# Fitting a nanobody to 4-oxalocrotonate tautomerase

A leucine at the end of a helix sits at the heart of this site, where three aromatic side chains of a nanobody meet it. It belongs to the target, 4-oxalocrotonate tautomerase from Pseudomonadota, which presents two helices and their neighboring loops to the 122-residue binder.

Target sequence: MPLVRIDLRKGKDAAFRRDVGKAVYEAMLSVGVPKDDRFQVISEHDAGNFLFDPDYLGIHRSDDLVIVQITWNEGRTLEQKKALYKAIAGGLSALGVRPEDVFINLVEVKKENWSFGNGVAQYAS

Starting binder: DVQLVESGGGLVQPGGSLRLSCAASGRTSSIFSMGWFRQAPGKEREFIGAISLELDLIYYALSEKGRFTISRDNSKNTLYLQMNSLRPEDTAVYYCAALVRGSSISKWFKYWGQGTLVTVSS

In silico complex, binder last:
Amino acid sequence: MPLVRIDLRKGKDAAFRRDVGKAVYEAMLSVGVPKDDRFQVISEHDAGNFLFDPDYLGIHRSDDLVIVQITWNEGRTLEQKKALYKAIAGGLSALGVRPEDVFINLVEVKKENWSFGNGVAQYAS
Amino acid sequence: DVQLVESGGGLVQPGGSLRLSCAASGRTSSIFSMGWFRQAPGKEREFIGAISLELDLIYYALSEKGRFTISRDNSKNTLYLQMNSLRPEDTAVYYCAALVRGSSISKWFKYWGQGTLVTVSS
């Protein structure tokens, strides 16, 4: 079960933001995330609240930077992770986000670190 | 500037197929992405999918289980939409759109064709 956070600058319309979320979702399906496992929070920020290094590691970023953080269970291989990075970058590039402006972070967790509601650890009976 | 002209629309029976074309002209070297949209009567415009000319990768917004396929020619000036197993609910005006390098994405797709009508009817 993945939880996705997508952070970007204000000024993109709602249709664009919805398809950014869907492109990330479709990319995750391509690496084996089950259909209908979709939890996403999309956040827009004023310039003063969205600070980034425009040239970190020699990659030039613009104000169209999209930060994608995905929390999911342990167990994927490095090759699956690389495939996911490419799929996300490709989907967002098709939507007009330059590959240099796609920033991805994966957070791996144990199944016991989830509570989906009711104060219960559903994955750890 | 970039100009886009769609073609290939028409009347087709349910279960049929159509291939739409979008010819790009003008400053085509600036095109970063091209995509397809549709708008049925009385409905909001719906994004079908787009191809990144930078990464040569395709994104599909519409989950029609592979009925629609986006492709382009080797010159990268013509975008195609192959539509198979057409249904009456696919009846719409189909639009080609483009994003150009160096533009802010605040308005998303900037350049649009005039559209081509697809009618799926018995």

All structures here are modeled, and the effects on binding are estimates untested by experiment. Numbering runs sequentially along each chain rather than following an antibody scheme. Each variant is built on the best design so far and compared with it, and every swap is in the binder.

## W108L

W108, in the CDR3 loop, rests against target A15, F16, D19 and L95 and hydrogen-bonds to the L95 backbone. With W108L as the only difference, would binding stay the same?

No, it is predicted to decrease. The variant has no reliable pose, perhaps because leucine covers less surface and cannot make that hydrogen bond.

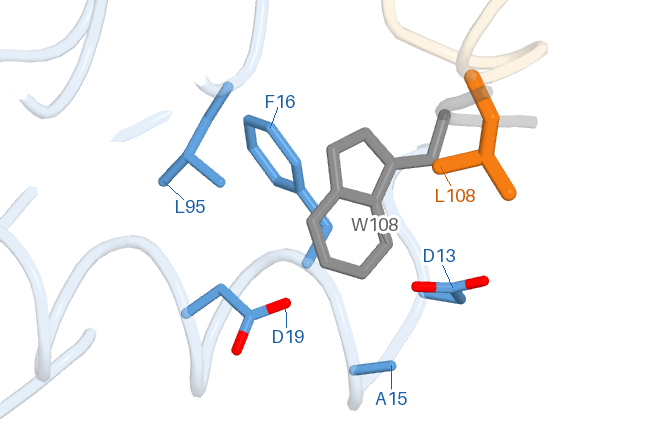
W108L, with the old side chain gray, the new one orange, and target residues including F16, D19 and L95 blue. Only one of the repeated predictions is pictured each time, with dashes for its possible hydrogen bonds; the text follows the consensus of the predictions, so the two can differ.

## S104N and S106Y

In CDR3, S104 grazes target D64, and S106 hydrogen-bonds to the backbone of target G11. How do S104N and S106Y affect the favorability of binding?

It goes down in the prediction, and the pose is uncertain. Larger side chains may fit poorly against these target loops, though either swap could be responsible.

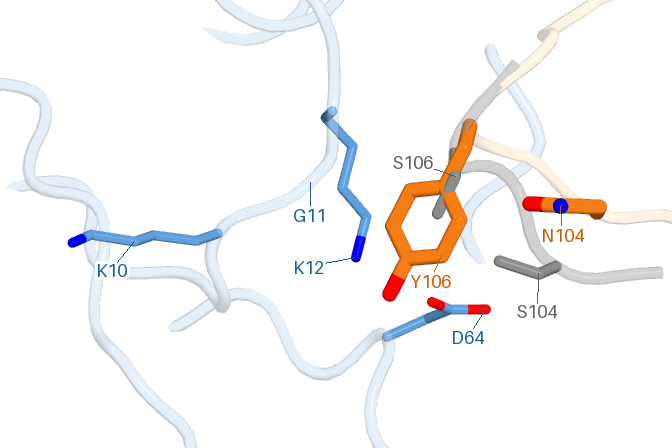
S104N and S106Y near target G11, K12 and D64.

## S52F

S52, in CDR2, nestles against target S93 and A94 and hydrogen-bonds to S93. Is S52F bad news for binding?

Yes, predicted binding suffers badly. No convincing pose emerges, and a phenyl ring probably overfills the space while giving up the hydrogen bond.

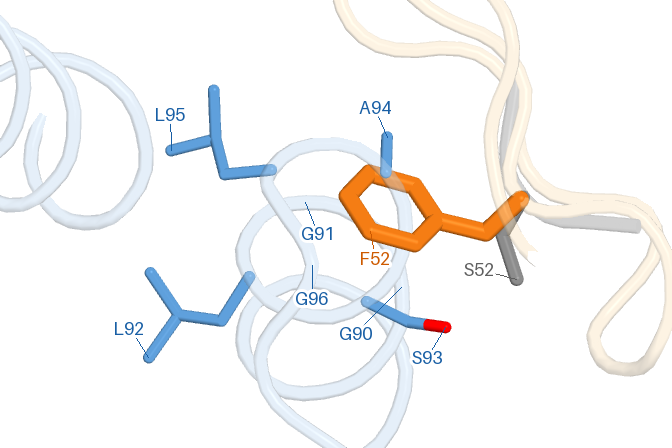
S52F laid onto the earlier pose, beside target S93 and A94.

## S52N

S52N replaces the same serine, next to target S93 and A94, with a polar amide. Is the result a worse binder?

Yes, it is predicted to bind far worse, again without a dependable pose. Polarity alone seems insufficient here, and serine's small size likely matters.

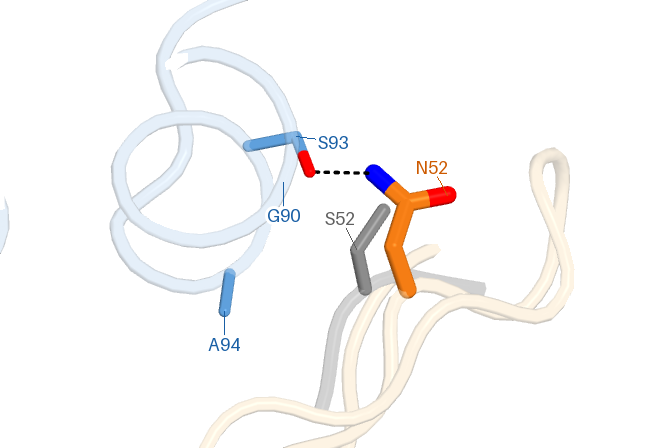
S52N beside target G90, S93 and A94.

## L99I

L99, in CDR3, only brushes target A94, L95 and G96. Would L99I be a step backward?

No, it is a large step forward in predicted binding, and it is carried forward. I99 settles against target G96, while binder I105 gains contact with target V97. Branching closer to the backbone may help seat the loop.

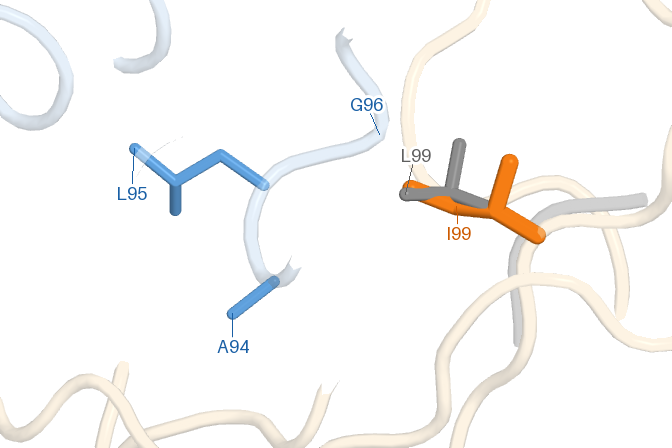
L99I beside target A94, L95 and G96.

## F32L

F32, in CDR1, lies across target S93, G96, V97 and R98. If F32L were the only change, would binding hold steady?

No, it is expected to drop. L32 merely grazes target R98, suggesting that leucine cannot span the stretch the ring covers.

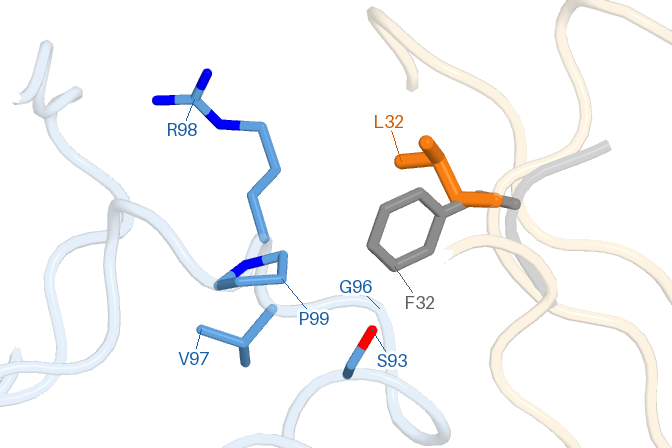
F32L beside target S93, G96, V97 and R98.

## A50F

A50, in CDR2, sits against target A94. What does A50F do to the favorability of binding?

It falls sharply in the model, with no trustworthy pose. There is probably room here for a methyl group but not a ring.

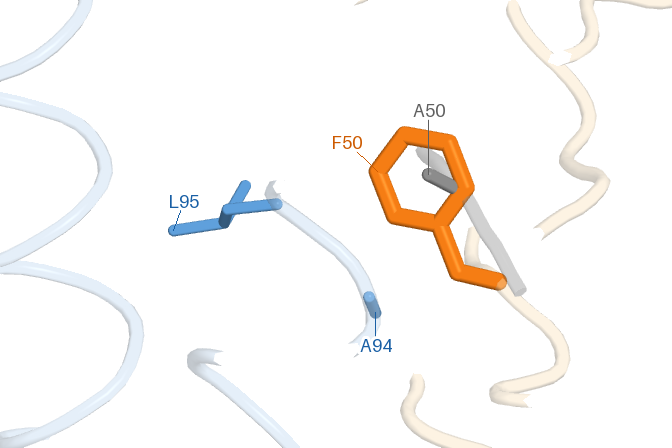
A50F beside target A94 and L95.

## F32N

F32N puts a short amide in place of the ring covering target S93 and G96 through R98. Does that spell trouble?

Yes, predicted binding suffers greatly. N32 only skims target G96. Binder S33 gains a hydrogen bond to the target S93 backbone but stops packing against A94. The new bond apparently cannot repay the lost packing.

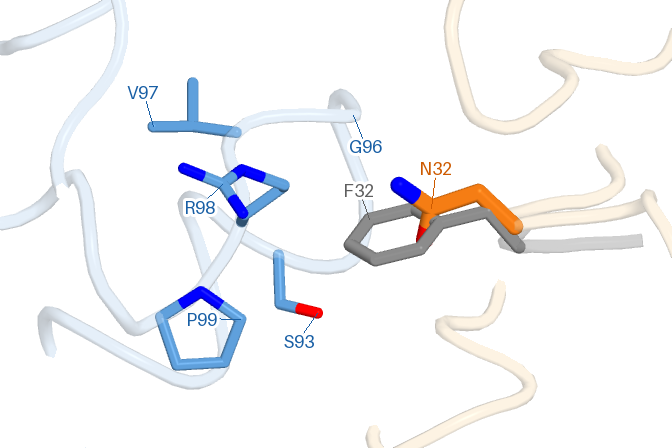
F32N beside target S93, G96 and R98.

## E54F and I105Y

E54, in CDR2, touches target P99, while I105, in CDR3, lies among target K12, F16, D64, G96 and V97. Is the binder worse after E54F and I105Y?

Yes, it is predicted to bind far worse, and its placement is unresolved. Tyrosine may crowd its neighbors, or losing glutamate may hurt, and this pair cannot separate the two.

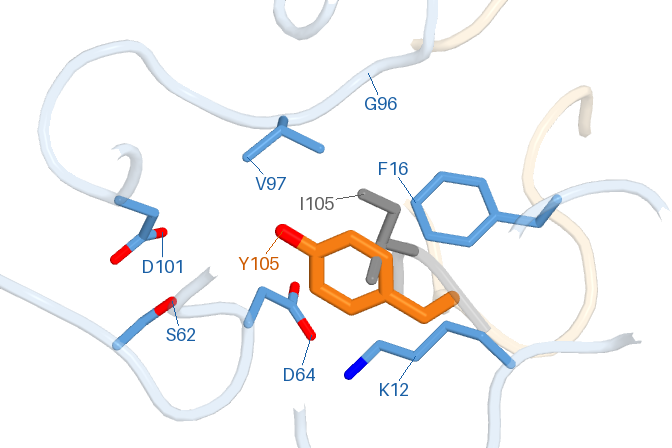
I105Y laid onto the earlier pose, among target K12, F16, D64 and V97.

## F32L and W108Y

Binder F32 covers the target loop around V97, and binder W108 hydrogen-bonds to the backbone of target L95. Would F32L with W108Y be a setback?

Yes, modeled binding worsens. L32 just brushes target G96. Y108 keeps tryptophan's packing partners but hydrogen-bonds to target D19 instead, while binder Y59 loses its hold on D19. Since F32L hurts alone, it could account for the decline.

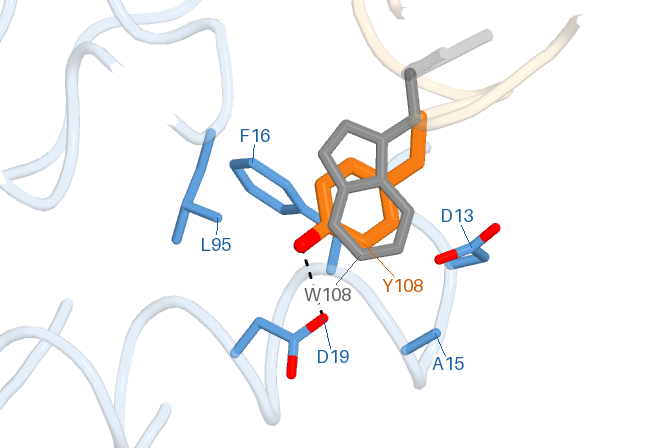
W108Y beside target A15, F16, D19 and L95.

## I105P

Binder I105 bridges target K12, F16, D64, G96 and V97. Would binding be unchanged by I105P alone?

No, it is predicted to weaken. Proline keeps only target F16 and D64, likely because its compact ring lacks isoleucine's reach.

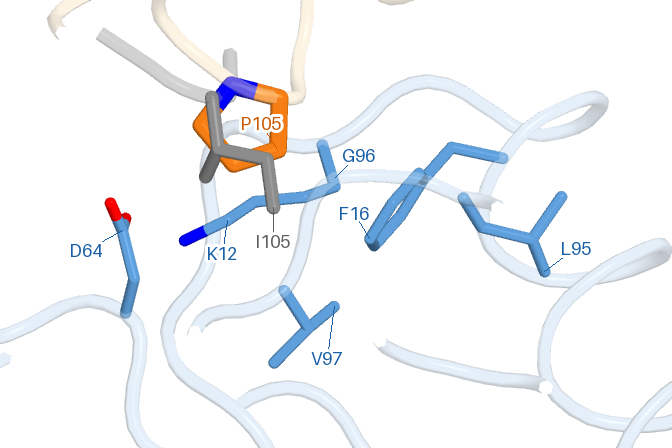
I105P among target K12, F16, D64, G96 and V97.

## V100L and W108Y

V100, in CDR3, has no lasting contact with the target, whereas W108 lies against target A15, F16, D19 and L95. How does the favorability of binding respond to V100L with W108Y?

It goes up in the prediction, and both swaps are kept. L100 still makes no steady contact. Y108 again hydrogen-bonds to target D19, and binder Y59 trades D19 for target E26. The gain may reflect this rearrangement or a better-supported loop, so neither swap gets sole credit.

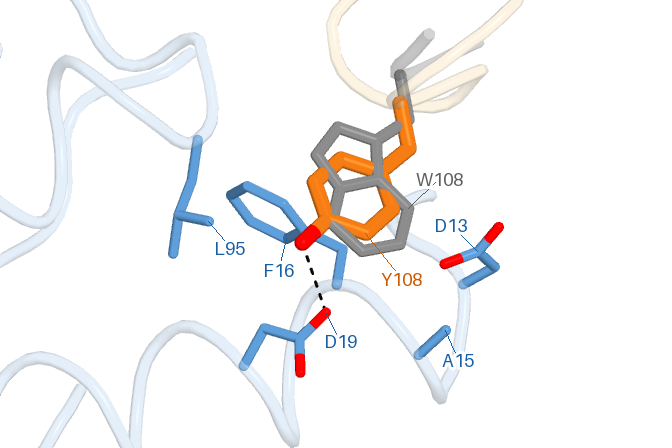
W108Y near target F16, D19 and L95.

## L55Q and I99Y

L55, in CDR2, leans on target S93 and P99, and binder I99 now touches target L95 and G96. Are L55Q and I99Y bad news?

Yes, computed binding drops steeply, and no clear pose remains. Tyrosine may be too bulky, although the polar glutamine could contribute too.

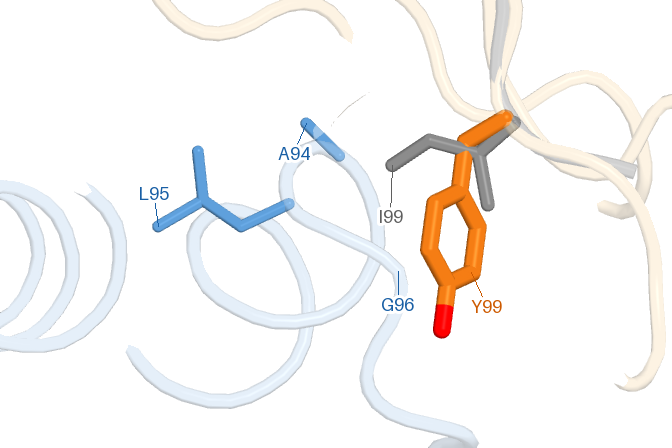
I99Y laid onto the earlier pose, beside target A94, L95 and G96.

## F32Q and I105L

Binder F32 and I105 both contact target G96 and V97. Do F32Q and I105L make a worse binder than the best design so far?

Yes, it is expected to bind worse. L105 keeps isoleucine's partners. Q32 touches target G96 and hydrogen-bonds to S93 and the V97 backbone, but loses R98. Those bonds may be a poor substitute for a ring, though neither swap is isolated and other contacts shift too.

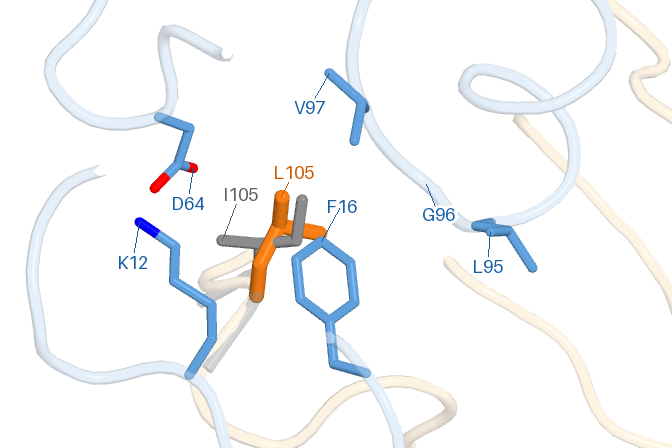
I105L among target K12, F16, D64, G96 and V97.

## E54L

Binder E54 now makes only glancing contact with target S93. Would E54L be a step backward?

Yes, predicted binding worsens greatly. Yet L54 rests on target P99, and binder Y59 gains a hydrogen bond to the backbone of target A23. The contacts do not explain this result.

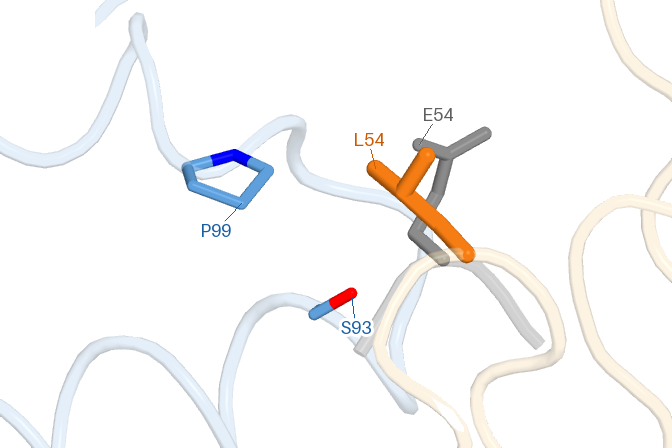
E54L beside target S93 and P99.

## L55T and Y59M

In CDR2, L55 touches target S93 and P99, and Y59 meets target A23, E26, G91 and L95. With only L55T and Y59M changed, would binding stay the same?

Yes, it is predicted to stay about the same, and the swaps are not kept. T55 holds leucine's partners only loosely, while M59 contacts target K22, A23 and G91. Both swaps may be tolerated, or their effects may cancel.

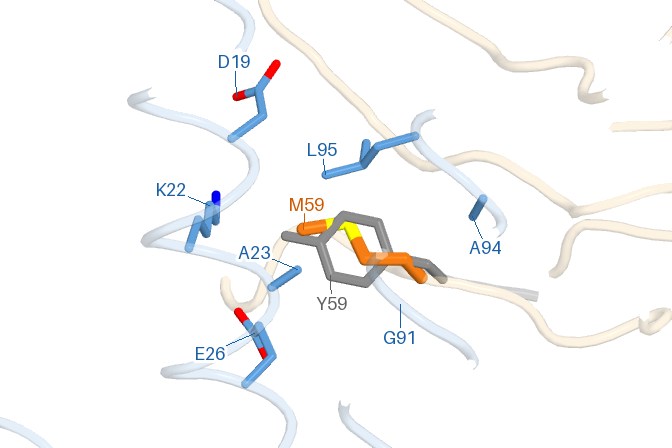
Y59M near target K22, A23, E26 and G91.

## L57Y

L57, in CDR2, touches target G90. How does L57Y affect the favorability of binding?

It rises in the model, and the swap is kept. Y57 spreads over target A87, G90 and G91, and binder Y59 gains a hydrogen bond to the target A23 backbone. These small residues likely leave a flat helix face that suits a ring.

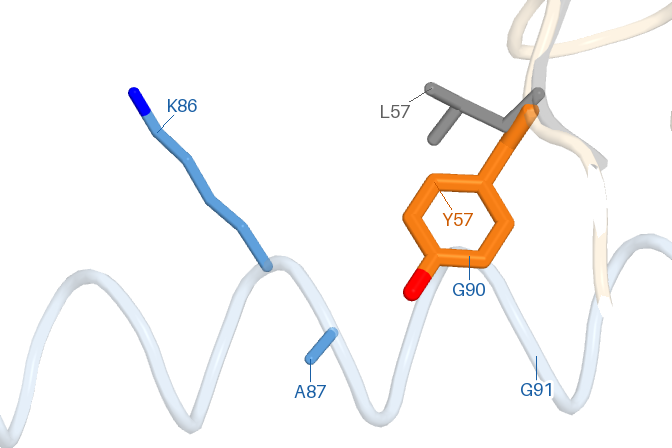
L57Y beside target A87, G90 and G91.

## A50L and L55T

Binder A50 meets target A94, while binder L55 contacts target A89, S93 and P99. Do A50L and L55T spell trouble?

Yes, predicted binding suffers severely, with no reliable pose. Crowding at position 50 is the likelier cause, given A50F and the neutral pair containing L55T, but A50L is never tried alone.

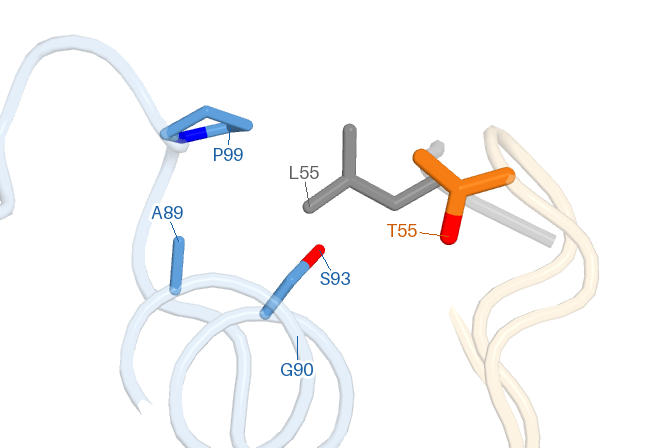
L55T laid onto the earlier pose, near target A89, S93 and P99.

## What this target wants

The best design overall carries L57Y, L99I, V100L and W108Y. It is predicted to bind far better than the start, with a confidently modeled interface.

Final binder: DVQLVESGGGLVQPGGSLRLSCAASGRTSSIFSMGWFRQAPGKEREFIGAISLELDYIYYALSEKGRFTISRDNSKNTLYLQMNSLRPEDTAVYYCAAILRGSSISKYFKYWGQGTLVTVSS

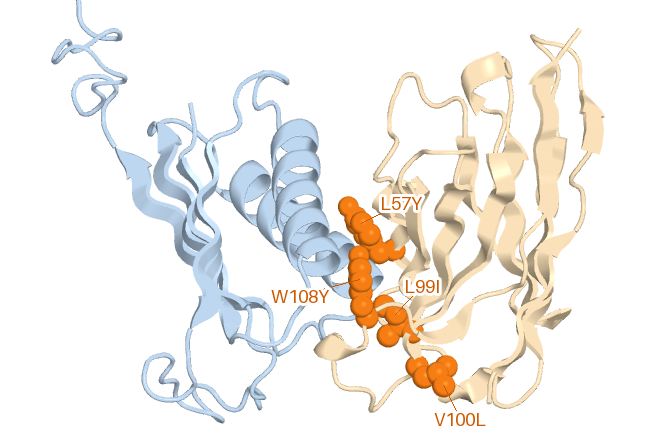
The final complex, with the target pale blue, the binder pale orange and the changed side chains as orange spheres.

The predictions favor small residues where the binder approaches target S93 and A94: alanine at 50 and serine at 52. Around them, they favor rings, with binder F32 across the target's G96 to R98 loop and binder Y57 on its G90 and G91 helix face. Binder Y59 spans both helices, though it and L55 appear more forgiving.

In CDR3, the predictions favor isoleucine at 99, against target L95 and G96, and at 105, between target F16 and V97. Binder position 108 appears to suit an aromatic hydrogen-bond donor, with tyrosine favored when paired with L100.

The models argue against enlarging binder positions 50 or 52, removing the rings at 32 or 108, putting proline at 105, or enlarging the serines at 104 and 106 together. They also favor keeping E54 over a hydrophobic replacement, however modest its contacts look.